Side chain edits in a nanobody against a MerR-type domain

The starting design was a nanobody modelled against an HTH merR-type domain-containing protein from Cyanophyceae. It sat across several helices and their neighboring loops, mostly using CDR2 and CDR3. All structures and outcomes described here were computed, and none was measured at the bench.

Target: MHAGSHSQINNHRLDAIRQLPLEPMEYCRRWVIPQPGKNYRKVCINALAEVTGISPKTIKDWGTNFHRRPKYVTRMLRQADLINQFKQLVVNGIITLPPDFPCE

Starting nanobody: DVQLVESGGGLVQAGGSLRLSCAASGFTISDDNTYWGRQAPGKGREWVSGIFGGAPLTYYADSVKGRFTISRDNAKNTLYLQMNNLKPEDTALYYCARLTFGPGKKPYWGQGTQVTVSS

Modelled complex:
């Protein structure tokens, strides 16, 4: 019957939004907390390596603000950003998940 | 400093429409996740609708889908909620809120604007 709610999410719009680029420096500004006594660029390189699977050595070669990154990286970072925003909404109780939803 | 000022509430008959506004200052409205919540008398606060930061991706509670439309005007730094086909159960104090990016961040709410729907 009506086990789930009507989805109002436009799949075409969601797919288009997934493809919007997010630059590595902006991703870091949003999600990477500066650590006292540590080089922020180094913390960012490690965070970008974790989220992309690309080696820190390669990421270092993208320049001071990571602007020489491959184009596909900006799409990866947009998707990670959207997932992080969704997680924030859930953690803050703004959006609730169904009880049987596989989380974690 | 960050401020969110809601307006546009009032008394309306069932089936009517209202448009709520939330004027933001101290941040750029399109940069953060911004949303509307509401609190009916004697009940807890519940979310209504929101927009993701940096993207025009919107989301709605099931109870308002098809009747409410969230939007923002970046030039006016203002968030809107168009409420159509209002029902008495929509009666509540409506808050806009902002959730900035980052681990451990908490929402910041405005003071709210009252919406009362008479049958």
């Amino acid at each position: 019957m009506h086990a789930g709610s009507h989805s109002q999410i436009n799949n075409h719009r969601l797919d288009a939004i997934r493809q919007l680029p997010l630059e590595p420096m902006e991703y870091c500004r949003r999600w990477v907390i500066p650590q006292p006594g540590k080089n922020y660029r180094k913390v960012c390189i490690n965070a970008l390596a974790e989220v992309t699977g690309i080696s820190p050595k390669t990421i270092k070669d993208w320049g001071t603000n990571f602007h020489r990154r491959p184009k596909y990286v900006t799409r990866m970072l947009r998707q990670a950003d959207l997932i992080n925003q969704f997680k924030q909404l859930v953690v803050n109780g703004i959006i609730t998940l169904p009880p049987d939803f596989p989380c974690e | 400093d960050v401020q969110l000022v809601e307006s546009g509430g009032g008394l309306v008959q069932a089936g009517g429409s209202l448009r709520l506004s939330c004027a933001a200052s101290g941040f750029t409205i399109s940069d953060d996740n911004t949303y509307w919540g509401r609190q009916a008398p004697g009940k807890g606060r519940e979310w209504v609708s929101g927009i993701f930061g940096g993207a025009p991706l919107t989301y709605y509670a099931d109870s308002v889908k098809g009747r409410f439309t969230i939007s923002r005007d970046n030039a006016k730094n203002t968030l809107y909620l168009q409420m159509n086909n209002l029902k008495p159960e929509d009666t509540a104090l409506y808050y806009c809120a902002r959730l900035t990016f980052g681990p451990g961040k908490k929402p910041y709410w405005g003071q709210g604007t009252q919406v009362t729907v008479s049958s």

Numbering is sequential along each chain, with no antibody scheme. In the binder's CDR3, Phe101 lay against target Arg30, Trp31 and Gln85, while the loop's backbone hydrogen bonded to Arg30, Gln88 and Asn92. CDR2 covered target Leu14, Ile17, Gln85, Leu89 and Ile95, and binder Tyr35 and Trp47 met target Ile94. Every edit below is in the binder, and the starting design served as the first lead.

The first mutant was F52N+G53S+F101Y. Phe52 had touched target Gln85 and Leu89, the Gly53 backbone had bonded to Gln85, and Phe101 had rested on Arg30, Trp31 and Gln85. It scored far below the start. No reliable pose emerged; added polarity at packing positions may have hurt, but the edits could not be separated.

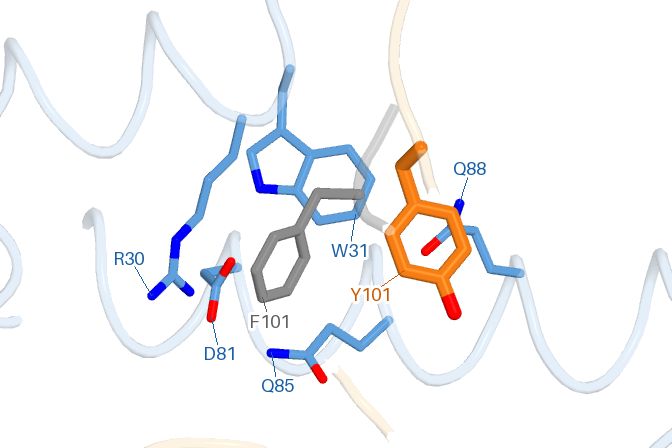
F101Y laid onto the earlier pose near target Arg30, Trp31 and Gln85, with the old side chain gray, the new one orange and target residues blue. These views use one predicted model apiece and draw its polar contacts as dashes; some don't hold up in repeat predictions, and the text doesn't count them.

G102K changed the CDR3 glycine whose backbone hydrogen bonded to target Gln88 and to the backbone of Arg30. The calculation disfavored it and gave no dependable pose. Such a close approach between backbones probably left little room for a side chain.

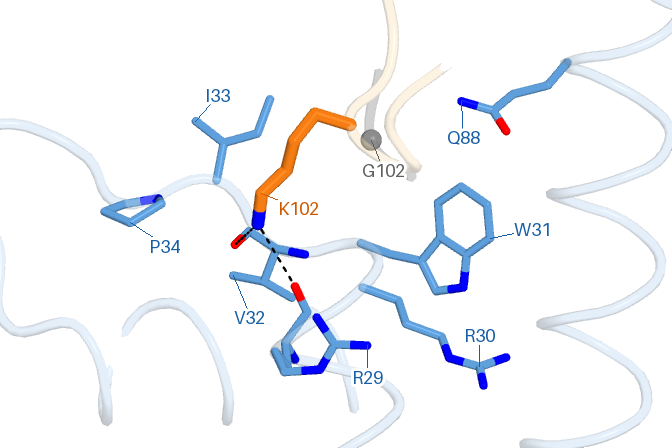
G102K beside target Arg30, Trp31, Ile33 and Gln88.

G102H put an aromatic ring at that same contact with target Arg30 and Gln88. The modelled interaction got weaker, and the binder could not be placed with confidence. Histidine's own hydrogen bonding groups apparently offered no compensation.

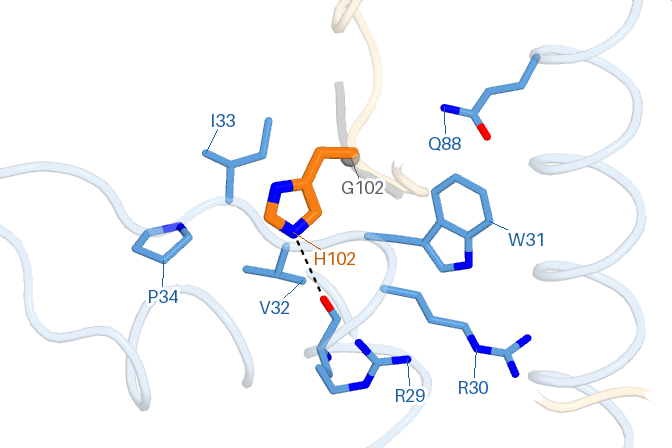
G102H with target Arg29 through Pro34, and Gln88.

G102N gave the position next to target Arg30 and Gln88 an asparagine, which can often adopt glycine's backbone angles. It came out behind in the prediction, with its pose unresolved. Space may therefore have mattered as well as backbone shape.

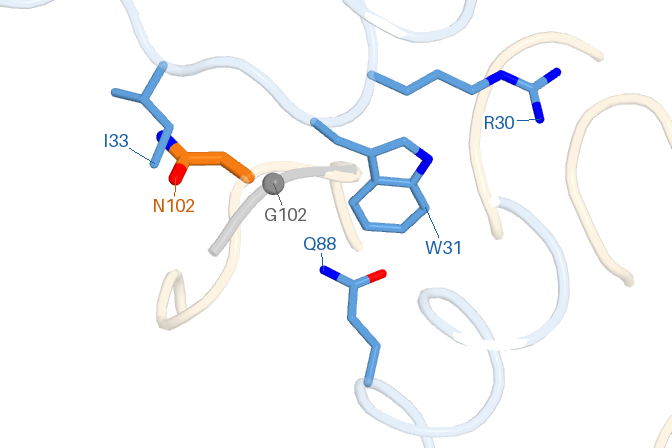
G102N near target Arg30, Trp31 and Gln88.

G102S+P103W+P107S altered that glycine along with Pro103, which touched target Ile33, and Pro107, which touched Asn92. This mutant was strongly disfavored by the calculation. There was no trustworthy pose, though replacing a glycine and two prolines could well have reshaped CDR3.

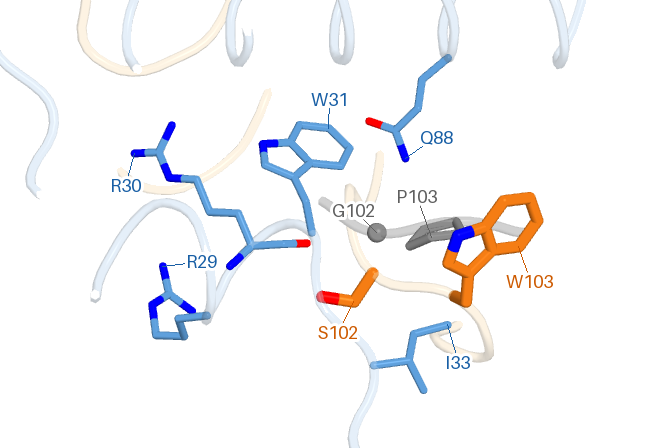
P103W and G102S overlaid on the earlier pose, near target Arg30, Trp31 and Ile33.

N33D charged a CDR1 residue that only grazed target Gln85 and Leu89. It scored far below the current lead and yielded no clear pose. The light original contact did not explain so large a drop, although partly burying a carboxylate might.

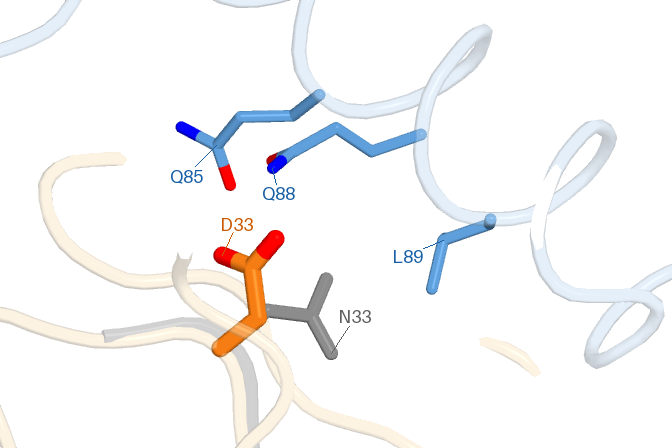
N33D placed on the earlier pose beside target Gln85, Gln88 and Leu89.

L99Y enlarged the CDR3 leucine lying against target Gln88. The modelled interaction became much weaker, with no settled placement. A rigid ring may have been too bulky there.

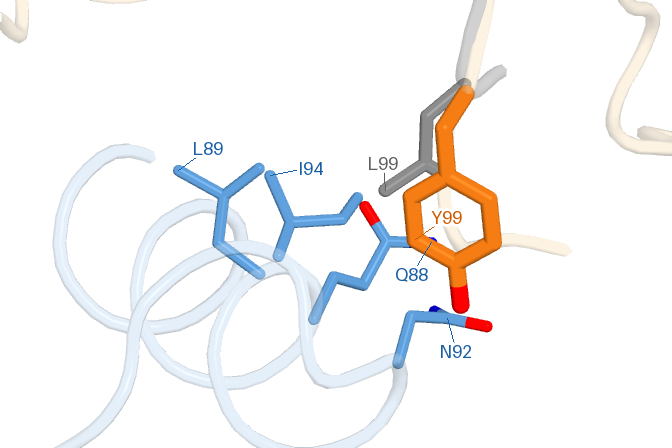
L99Y superimposed on the earlier pose, with target Gln88, Leu89, Asn92 and Ile94.

G102A added just a methyl group to the glycine bonded to target Arg30 and Gln88. It was computed to be very unfavorable, and the pose was uncertain. Since alanine fared worse than larger replacements, size alone was no explanation; the loop seemed to need glycine itself.

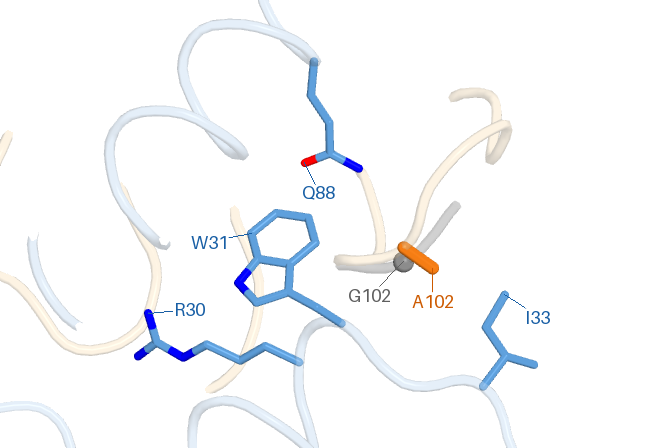
G102A next to target Arg30, Trp31 and Gln88.

P56D+P103E+K105E introduced acids where Pro56 touched target Ile17, Pro103 touched Ile33 and the Lys105 backbone bonded to Asn92. The mutant came out far behind in the prediction. No convincing pose was found, but charges facing isoleucines were one plausible cost.

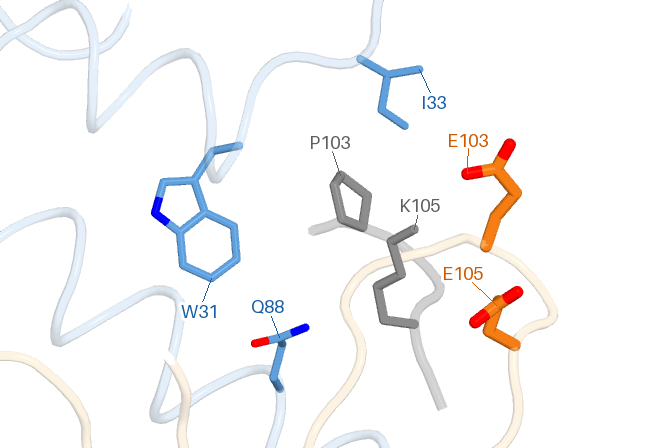
P103E and K105E laid onto the earlier pose near target Trp31, Ile33 and Gln88.

In G53Q+G102L+P107I, the replaced residues had contacted target Gln85, the Arg30 and Gln88 pair, and Asn92, respectively. The calculation heavily disfavored the combination and left its pose undetermined. Losing Gly102 probably contributed, given the single edits there.

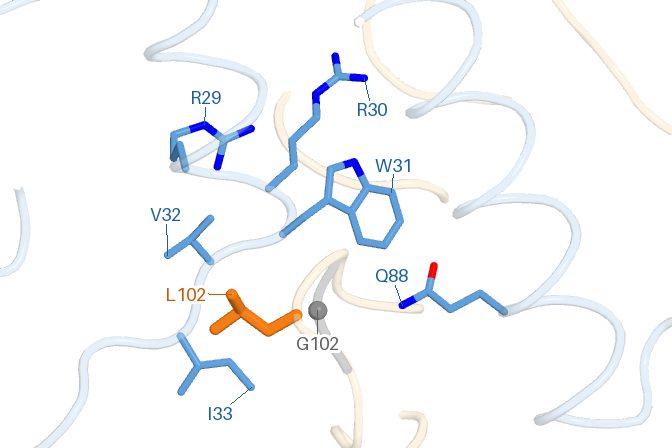
G102L among target Arg30, Trp31, Ile33 and Gln88.

Y59F removed the hydroxyl from a CDR2 tyrosine resting on target Leu89 and Ile95. It scored above the start and became the current lead. The ring now lay on target Ile94, while binder Pro56 gained packing and a backbone hydrogen bond with target Arg13, and binder Leu57 reached target Ile9. The benefit may have come from this resettling of CDR2 more than from the hydroxyl's absence itself.

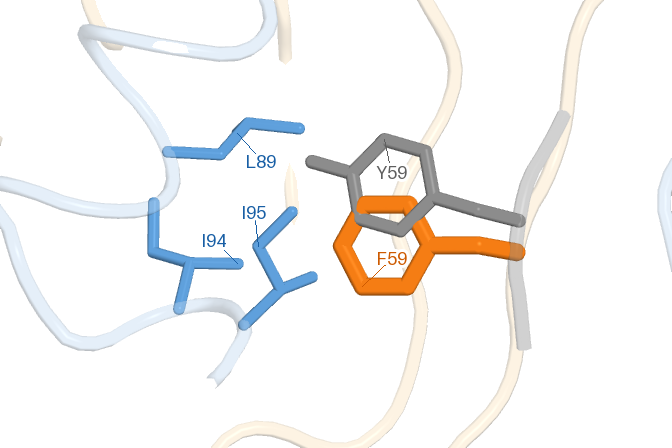
Y59F with target Leu89, Ile94 and Ile95.

N33L+L99M+G102I was built on that lead, where Asn33 hydrogen bonded to target Gln85, Leu99 touched Gln88, and Gly102 bonded to Arg30 and Gln88. The modelled interaction got weaker. In a shifted pose, Leu33 met target Gln85 and Leu89, and Met99 spanned Gln88, Asn92 and Ile94, but Ile102 held no steady contact. The added packing and new hydrogen bonds elsewhere apparently did not offset losing the glycine's bonds and some packing by binder Tyr35 and Leu57.

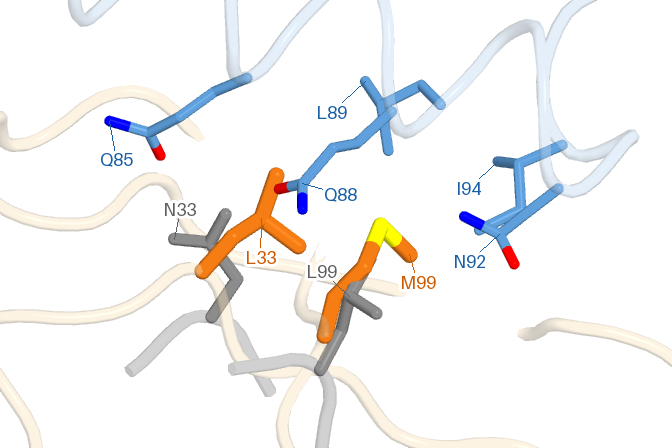
L99M and N33L facing target Gln85, Gln88, Leu89, Asn92 and Ile94.

K105D reversed the charge of a CDR3 residue whose backbone bonded to target Asn92. It scored far below the current lead, without a credible pose. A backbone contact did not explain this dependence on the side chain, though aspartate might have changed the loop's shape.

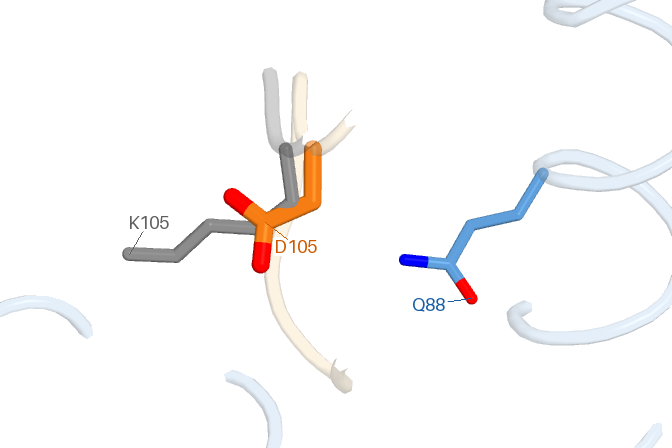
K105D shown with target Gln88.

G54D placed an acid at a CDR2 glycine that had no consistent target contact. It came out ahead in the prediction and was carried forward with Y59F. Asp54 formed salt bridges with target Arg30 and Arg78 and lay against the latter. These likely outweighed the nearby like charge of target Asp81 and a pose shift that cost CDR2 some packing on Ile9, Arg13 and Leu89.

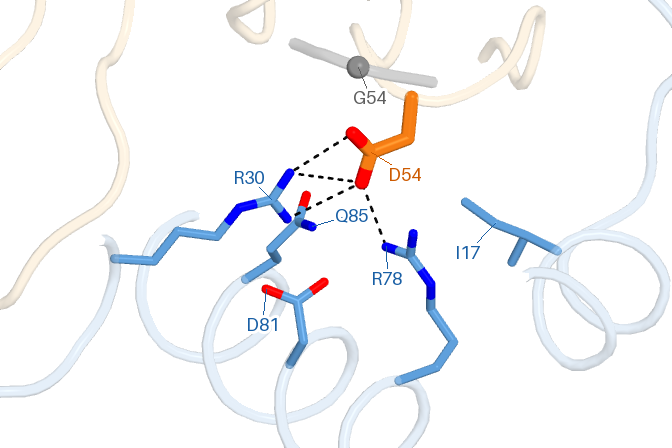
G54D with target Arg30, Arg78 and Asp81.

P107S replaced the CDR3 proline lying on target Asn92. The edit was computed to be highly unfavorable, and no firm pose resulted. Proline's ring probably both supplied packing and stiffened the end of the loop.

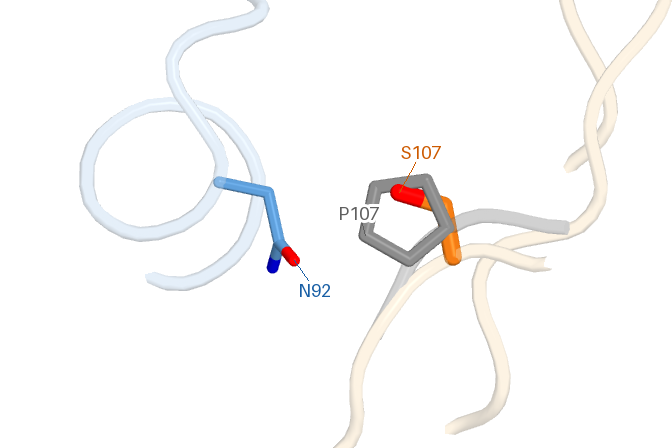
P107S beside target Asn92.

S30G+A55I+F59Y changed Ser30, which had no stable contact, Ala55, which touched target Ile17, and Phe59, which touched Ile94. The calculation favored it, making it the current lead, with Asp54 retained and Y59F undone. Ile55 reached target Ile17 and Leu20, and Tyr59 bonded to the Ile94 backbone while covering Ile94 and Ile95. Binder Trp47 gained a bond to the target Asn92 backbone, Phe52 and Pro56 regained Leu89 and Ile17, and Asp54 no longer sat close to target Asp81. Fuller coverage of the hydrophobic patch plausibly helped, but no single edit could be credited.

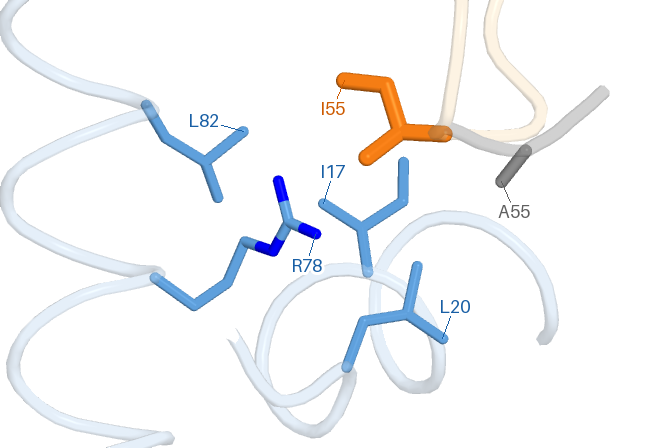
A55I near target Ile17, Leu20, Arg78 and Leu82.

P56D, this time alone, swapped out the proline on target Ile17. It scored below the current lead. Asp56 merely brushed target Asn10, suggesting that a useful nonpolar contact had been traded for very little.

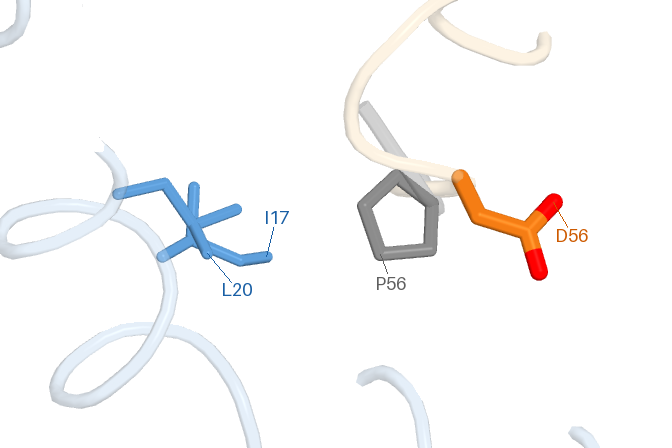
P56D with target Ile17 and Leu20.

P56D+L57I+P103V combined that edit with changes to Leu57, in faint contact with target Ile17, and Pro103, which lay on Trp31 and Ile33. The modelled interaction got much weaker. The Asp56 backbone bonded to target Arg13 and Ile57 met Arg13 and Ile17, but Val103 kept only Ile33. Binder Trp47 also lost its bond to target Asn92, and Tyr59 its packing on Ile94, so the damage was probably spread across the interface.

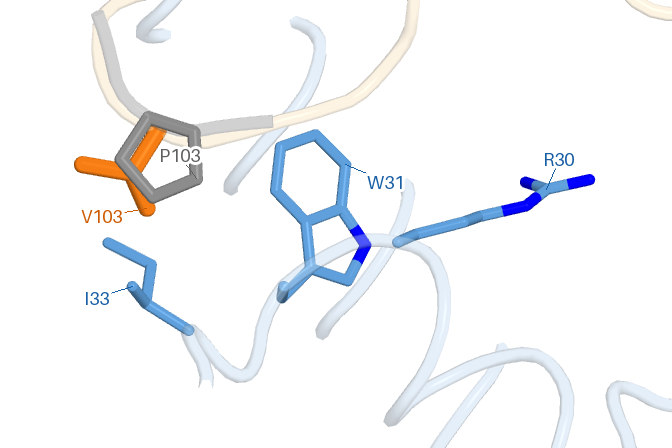
P103V beside target Arg30, Trp31 and Ile33.

The best design overall was the start plus S30G+G54D+A55I. It scored far above the starting design, with a moderately confident predicted interface.

Final nanobody: DVQLVESGGGLVQAGGSLRLSCAASGFTIGDDNTYWGRQAPGKGREWVSGIFGDIPLTYYADSVKGRFTISRDNAKNTLYLQMNNLKPEDTALYYCARLTFGPGKKPYWGQGTQVTVSS

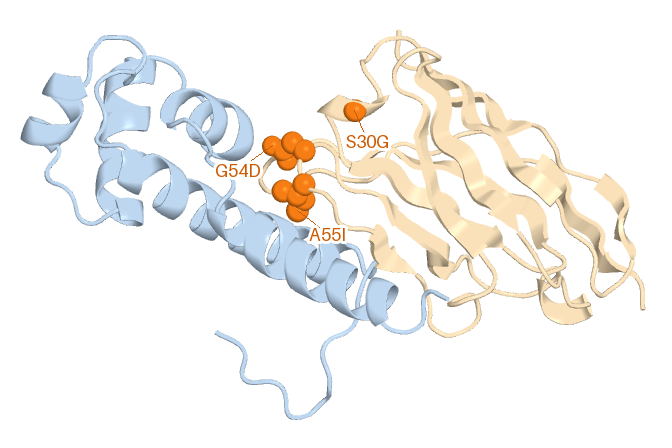
The whole final complex, with the target pale blue, the binder pale orange and the side chains that differ from the start as orange spheres.

Against this target, the predictions favored a CDR3 whose backbone could hydrogen bond to target Arg30, Gln88 and Asn92. That meant keeping glycine at binder position 102, along with Leu99, Lys105 and Pro107, while Phe101 and Pro103 covered target Trp31. In CDR2, they favored an acid at 54 to pair with target Arg30 and Arg78, and nonpolar residues at 55 and 56 over the Ile17 and Leu20 patch. Binder aromatics at 35, 47, 52 and 59 covered target Leu89, Ile94 and Ile95, with either phenylalanine or tyrosine serving at 59 depending on context. The changes to avoid, by these predictions, were any side chain at 102, tyrosine at 99, serine in place of Pro107, and aspartate at 33, 56 or 105. Added negative charge was favored only where target arginines were positioned to meet it.